Student: The target is the Protein Smg homolog from Vibrio cholerae serotype O1.

Target sequence: MMMDILMYLFETYVHSDADLQVDQDQLEDELLRAGFHQKDIYKALHWLEELAALQQTDAQTAIAKSAPTSMRIYAPEEIERLDLESRGFLLFLEHINVLTPETREMVIDRVMGLETDEFELDDLKWIILMVLFNVPGNENAYTVMEELLYSKEQGILH

Starting minibinder sequence: SNEGMTPEEREERRERRRLRRERRRLKREINDLQKEIKDKGKESEEVKSIRLSALIIGLPYAAGILTEKMIEKLENLKERLEKILA

Predicted starting complex, target first:
Amino acid sequence: MMMDILMYLFETYVHSDADLQVDQDQLEDELLRAGFHQKDIYKALHWLEELAALQQTDAQTAIAKSAPTSMRIYAPEEIERLDLESRGFLLFLEHINVLTPETREMVIDRVMGLETDEFELDDLKWIILMVLFNVPGNENAYTVMEELLYSKEQGILH
Amino acid sequence: SNEGMTPEEREERRERRRLRRERRRLKREINDLQKEIKDKGKESEEVKSIRLSALIIGLPYAAGILTEKMIEKLENLKERLEKILA
């Protein structure tokens, strides 16, 4: 549902040669014409607006300190959505300095902002990439995350 | 690990690395320009549109496909921000 809207926007914008004015009214109209329901459009655009607002975050450069001295404690509603595998993946990324405590919290916030009953590790990986791409100072972390996810595309070890 | 990588496969790998470096550089420049616009009090509906466009360009791909056209779109966003600061 939300993913379908996001992929539609990407295909439309990236492949268009026209300099498309990307404002909320025009996006809503285009998504309605594409057959999406207005409630789904509103929720998706609101979630995207909150994600884009991360570009205004004052950057904490990824001058990573040593590993954290304590683990992040998850609330019951967070545990329901982020299973053991997902929480372990977040810990791993923090350990290798792809995530900082700040960007970890942004990721969790974006996860909890989704209106969905189904959330899997692959969805988490997607949200991590989106957060890292949008938050200033995380351009290198984004590249590392991308390489981690797609390193096997080449069939090259090393 | 396979040593059978062809010259064509090596060139494709180099091109992907080049495109990733360009995306990283452009996004950093866009981020810096946005911060300068904010610090100078020049926020506008055009800047909001540029932020949303940058988000859409950055949507993750299942196959990790990055193209020259996407780089051109990032260059366009950078130029628009530069004009706002001029």

Tutor: All the structures and shifts in binding discussed here are computed predictions, not measurements.

Student: What happens on changing the binder's lysine 38 to tyrosine? This helix 1 lysine hydrogen-bonds to the backbone of target Gln56.

Tutor: The design is expected to be a much weaker binder than the starting sequence, which remains our reference, the best design so far. No reliable bound arrangement emerges. Perhaps a rigid ring cannot reach the backbone as flexible lysine does.

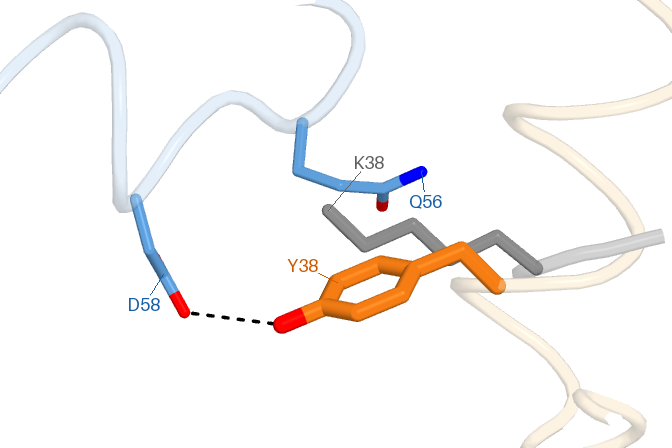
Binder lysine 38 to tyrosine, with the old side chain gray, the new one orange, and target Gln56 and Asp58 blue. Dashes in these pictures mark polar contacts in a single prediction; the discussion ignores those that don't recur across predictions.

Student: How about asparagine 31 to valine with serine 49 to phenylalanine? Binder Asn31 touches target Pro136 and hydrogen-bonds to Glu139, while Ser49, in helix 2, bonds to the target's Val22 backbone.

Tutor: The calculation strongly disfavors the pair and cannot place the binder with confidence. Neither new side chain can make those hydrogen bonds, which may explain the loss, but either change could be responsible.

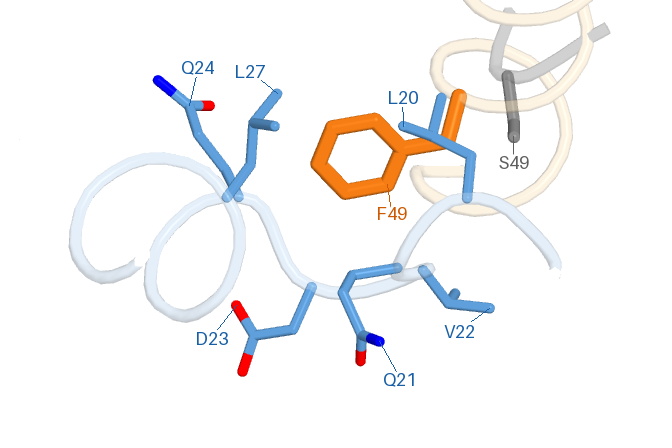
Binder serine 49 to phenylalanine, with target Gln21, Val22 and Asp23.

Student: Suppose helix 2 takes serine 53 to alanine, alanine 54 to phenylalanine and alanine 63 to glutamate. Ser53 rests against target Tyr13, Ala54 grazes target Gln55 and Phe133, and Ala63 has no consistent partner.

Tutor: This design is slightly favored and becomes the reference. Ala53 keeps the Tyr13 contact, Phe54 lies against Gln55 and Phe133, and Glu63 just reaches target Tyr150. The new ring plausibly fills space that alanine leaves empty, though this comparison cannot divide the credit.

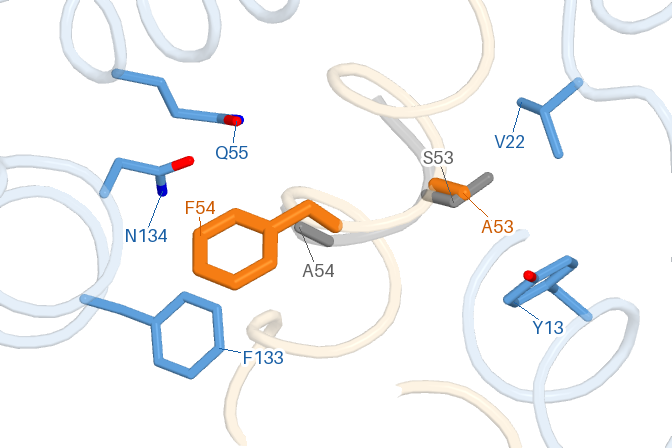
Binder serine 53 to alanine and alanine 54 to phenylalanine, with target Tyr13, Gln55 and Phe133.

Student: What about arginine 51 to asparagine, leucine 52 to histidine and phenylalanine 54 to arginine? On the target, Arg51 contacts Gln55 and Gln56, Leu52 meets Val22 and Asp23, and Phe54 meets Gln55 and Phe133.

Tutor: A far weaker binder is expected, with no dependable placement on the target. Putting polar groups in place of two hydrophobic side chains may spoil the packing, but the three effects cannot be separated.

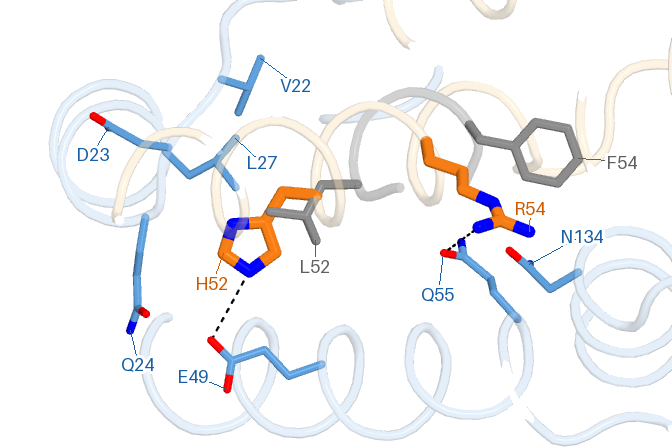
Binder leucine 52 to histidine and phenylalanine 54 to arginine, with target Val22, Asp23 and Gln55.

Student: And lysine 69 to glutamine, in helix 3? The lysine forms a salt bridge with target Asp17, and both touches His15 and bonds to its backbone.

Tutor: Predicted binding is essentially unchanged, so the reference keeps lysine. Gln69 hydrogen-bonds to the backbone of target Val14 and Ser16, which may compensate for the lost charge pair.

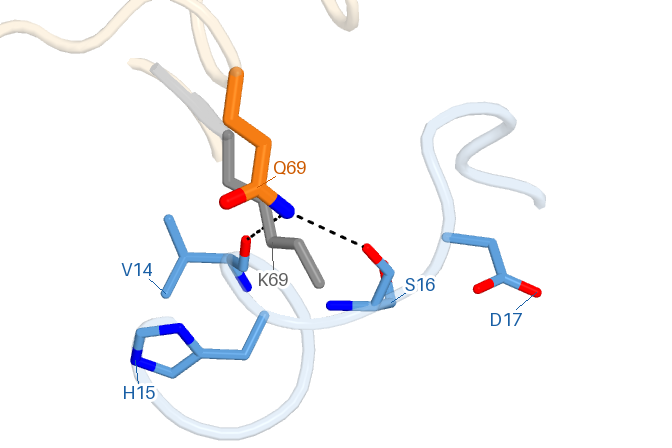
Binder lysine 69 to glutamine, with target Val14, His15, Ser16 and Asp17.

Student: In a binder loop, Gly64 only brushes target Glu146 and Tyr150. What does glycine 64 to isoleucine do?

Tutor: It is heavily disfavored by the calculation. Ile64 reaches target Phe10 and His15, but binder Lys27 and Asn31 lose contacts with target Glu139. The loop may need glycine's small size or backbone freedom for the helices to sit well.

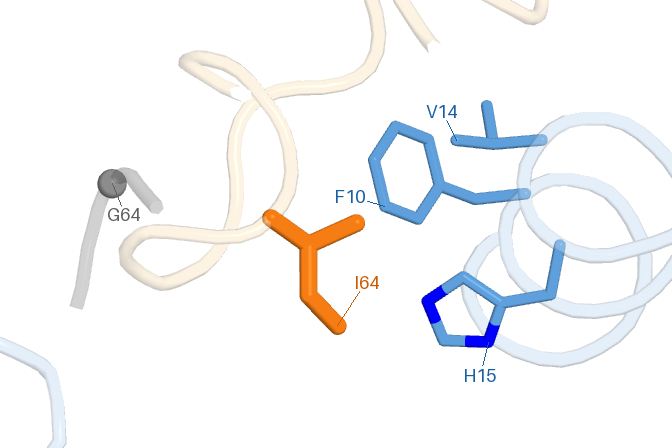
Binder glycine 64 to isoleucine, with target Phe10, Val14 and His15 and the old binder overlaid on the new pose.

Student: What if the only change is phenylalanine 54 to alanine, removing the ring beside target Gln55 and Phe133?

Tutor: That design is expected to be a much weaker binder. Ala54 has no lasting contact, the binder shifts, and helix 1 loses packing against target Tyr142 and Glu139. Since this change stands alone, it suggests that the ring anchors the reference.

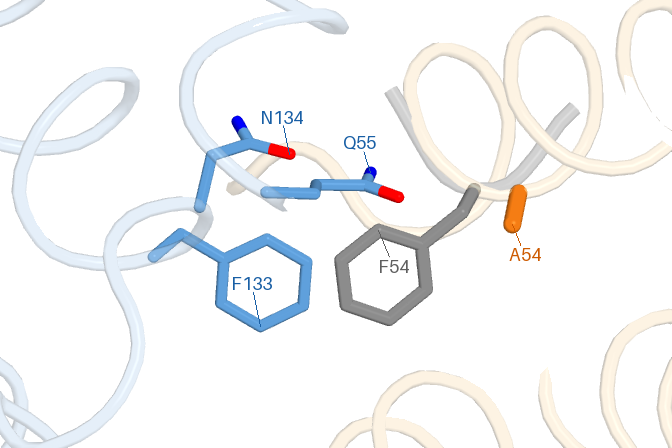
Binder phenylalanine 54 to alanine, with target Gln55, Phe133 and Asn134.

Student: And phenylalanine 54 to alanine together with proline 60 to lysine? In the reference, Pro60 of helix 2 sits against target Trp126, Leu129 and Met130.

Tutor: The calculation disfavors this too, though less severely than Ala54 alone. Ala54 skims target Gln55 and Phe133, while Lys60 lies along target Phe10 and Val14 and hydrogen-bonds to His15. Those contacts may partly offset the missing ring.

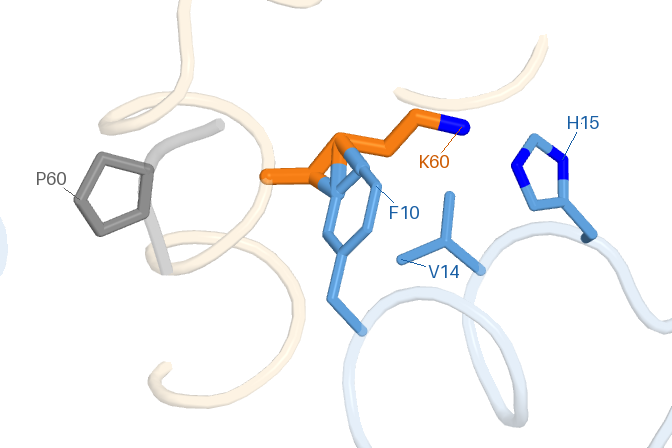
Binder proline 60 to lysine, with target Phe10, Val14 and His15 and the old binder overlaid on the new pose.

Student: Binder Ala53 touches target Tyr13. How does alanine 53 to phenylalanine fare?

Tutor: Expect a far weaker binder, for which no trustworthy complex is predicted. Serine and alanine both fit here, so the likely problem is too little room for a ring.

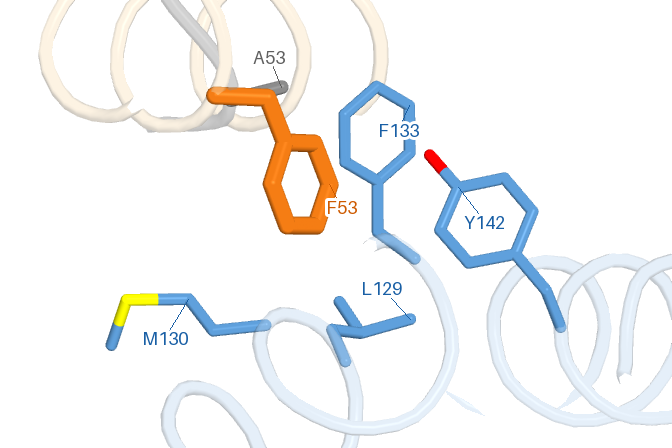
Binder alanine 53 to phenylalanine, with target Leu129, Met130, Phe133 and Tyr142 and the old binder overlaid on the new pose.

Student: What about tyrosine 61 to leucine, in helix 2? The tyrosine leans on target Met7 and Phe10.

Tutor: This is expected to be a stronger binder, and it becomes the reference. Leu61 meets a different patch, nestling against target Phe133 while its backbone hydrogen-bonds to Tyr142. Binder Lys27 gains a salt bridge to target Glu139 and a bond to the Val135 backbone, while binder Pro60 leaves target Trp126, Leu129 and Met130. The smaller hydrophobic side chain seems to let this end of the helix settle differently.

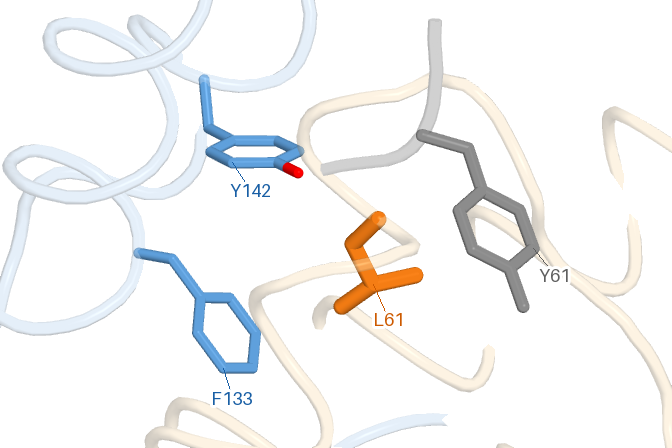
Binder tyrosine 61 to leucine, with target Phe133 and Tyr142 and the old binder overlaid on the new pose.

Student: In the same helix, Leu55 touches target Leu48, Leu51 and Ala52, and Leu59 contacts target Trp126 and Met130. What follows from leucine 55 to valine with leucine 59 to phenylalanine?

Tutor: The pair is slightly favored by the calculation, and both changes enter the reference. Val55 keeps Leu51 and Ala52, while Phe59 spans target Leu9, Phe10, Leu48, Trp126 and Met130. The shorter valine may make room for the ring in this hydrophobic pocket, but neither change appears alone.

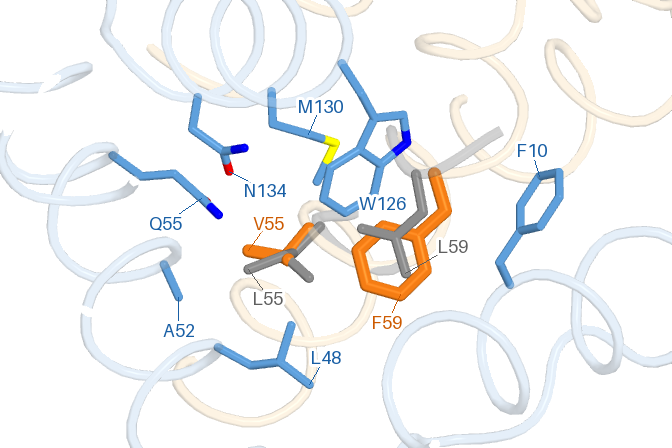
Binder leucine 55 to valine and leucine 59 to phenylalanine, with target Phe10, Leu48, Ala52, Trp126 and Met130.

Student: Arg16, in binder helix 1, has no regular contact with the target. What does arginine 16 to histidine do?

Tutor: It is neither favored nor disfavored, and the reference stands. His16 touches and hydrogen-bonds to target Gln154, but binder Arg20 loses its salt bridge to target Glu146. Gains and losses may roughly cancel.

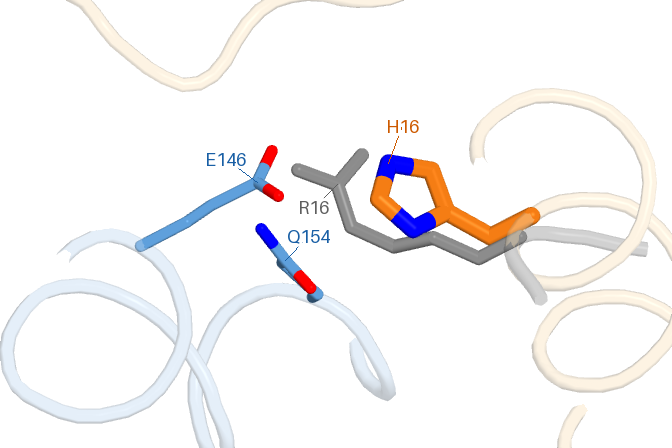
Binder arginine 16 to histidine, with target Glu146 and Gln154.

Student: Consider phenylalanine 54 to alanine, glutamate 63 to alanine and asparagine 76 to serine. Phe54 now touches target Gln55, Phe133 and Asn134, Glu63 touches target Phe10 and Trp126, and Asn76, in helix 3, touches target Asp19.

Tutor: The calculation strongly disfavors this design. Ala54 hardly reaches Phe133, Ala63 keeps only Trp126, and Ser76 has no stable partner. The binder shifts, and its Arg20 loses salt bridges to target Glu146 and Glu147. Given the earlier result for Ala54 alone, the missing ring probably contributes, though the other changes may too.

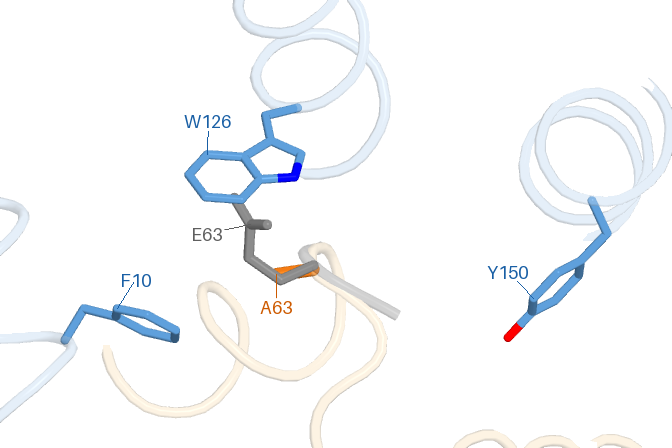
Binder glutamate 63 to alanine, with target Phe10, Trp126 and Tyr150.

Student: And arginine 20 to lysine? That helix 1 arginine pairs with target Glu146 and Glu147.

Tutor: It is expected to bind about equally well, so arginine stays. Lys20 makes only glancing contact with target Glu146 and Gln154, while binder Arg16 picks up Gln154. The salt bridges therefore appear dispensable, perhaps because nearby contacts compensate.

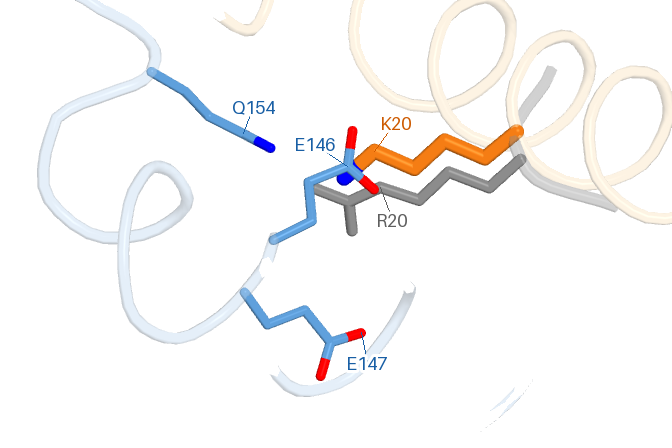
Binder arginine 20 to lysine, with target Glu146, Glu147 and Gln154.

Student: Which design comes out best overall?

Tutor: The current reference, carrying Ala53, Phe54, Val55, Phe59, Leu61 and Glu63. It is expected to be a much stronger binder than the start, and its interface is confidently predicted.

Its sequence is: SNEGMTPEEREERRERRRLRRERRRLKREINDLQKEIKDKGKESEEVKSIRLAFVIIGFPLAEGILTEKMIEKLENLKERLEKILA

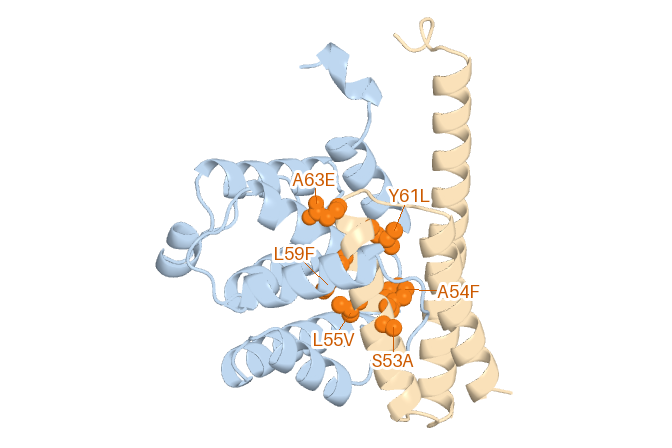
The whole final complex, with the target pale blue, the binder pale orange, and side chains that differ from the start as orange spheres.

Student: So what does this target want from a binder?

Tutor: The predictions favor a closely fitted hydrophobic face on helix 2. The clearest evidence supports an aromatic ring at 54, against target Gln55, Phe133 and Asn134, and leucine over tyrosine at 61, also against Phe133. Valine at 55 and phenylalanine at 59 are modestly favored as a pair, with the ring among target Phe10, Leu48, Trp126 and Met130.

Around that core, positive side chains meet the target's acidic ones: binder Arg23 with Glu146, Lys27 and Arg28 with Glu139, and Lys73 with Asp19. Those binder positions are not varied here, while 16, 20 and 69 each tolerate another polar residue.

The predictions advise against removing the ring at 54, adding bulk at 53 or 64, or placing tyrosine at 38. They also disfavor hydrophobic replacements at 31 and 49, and the polar replacements at 51, 52 and 54, though only as groups.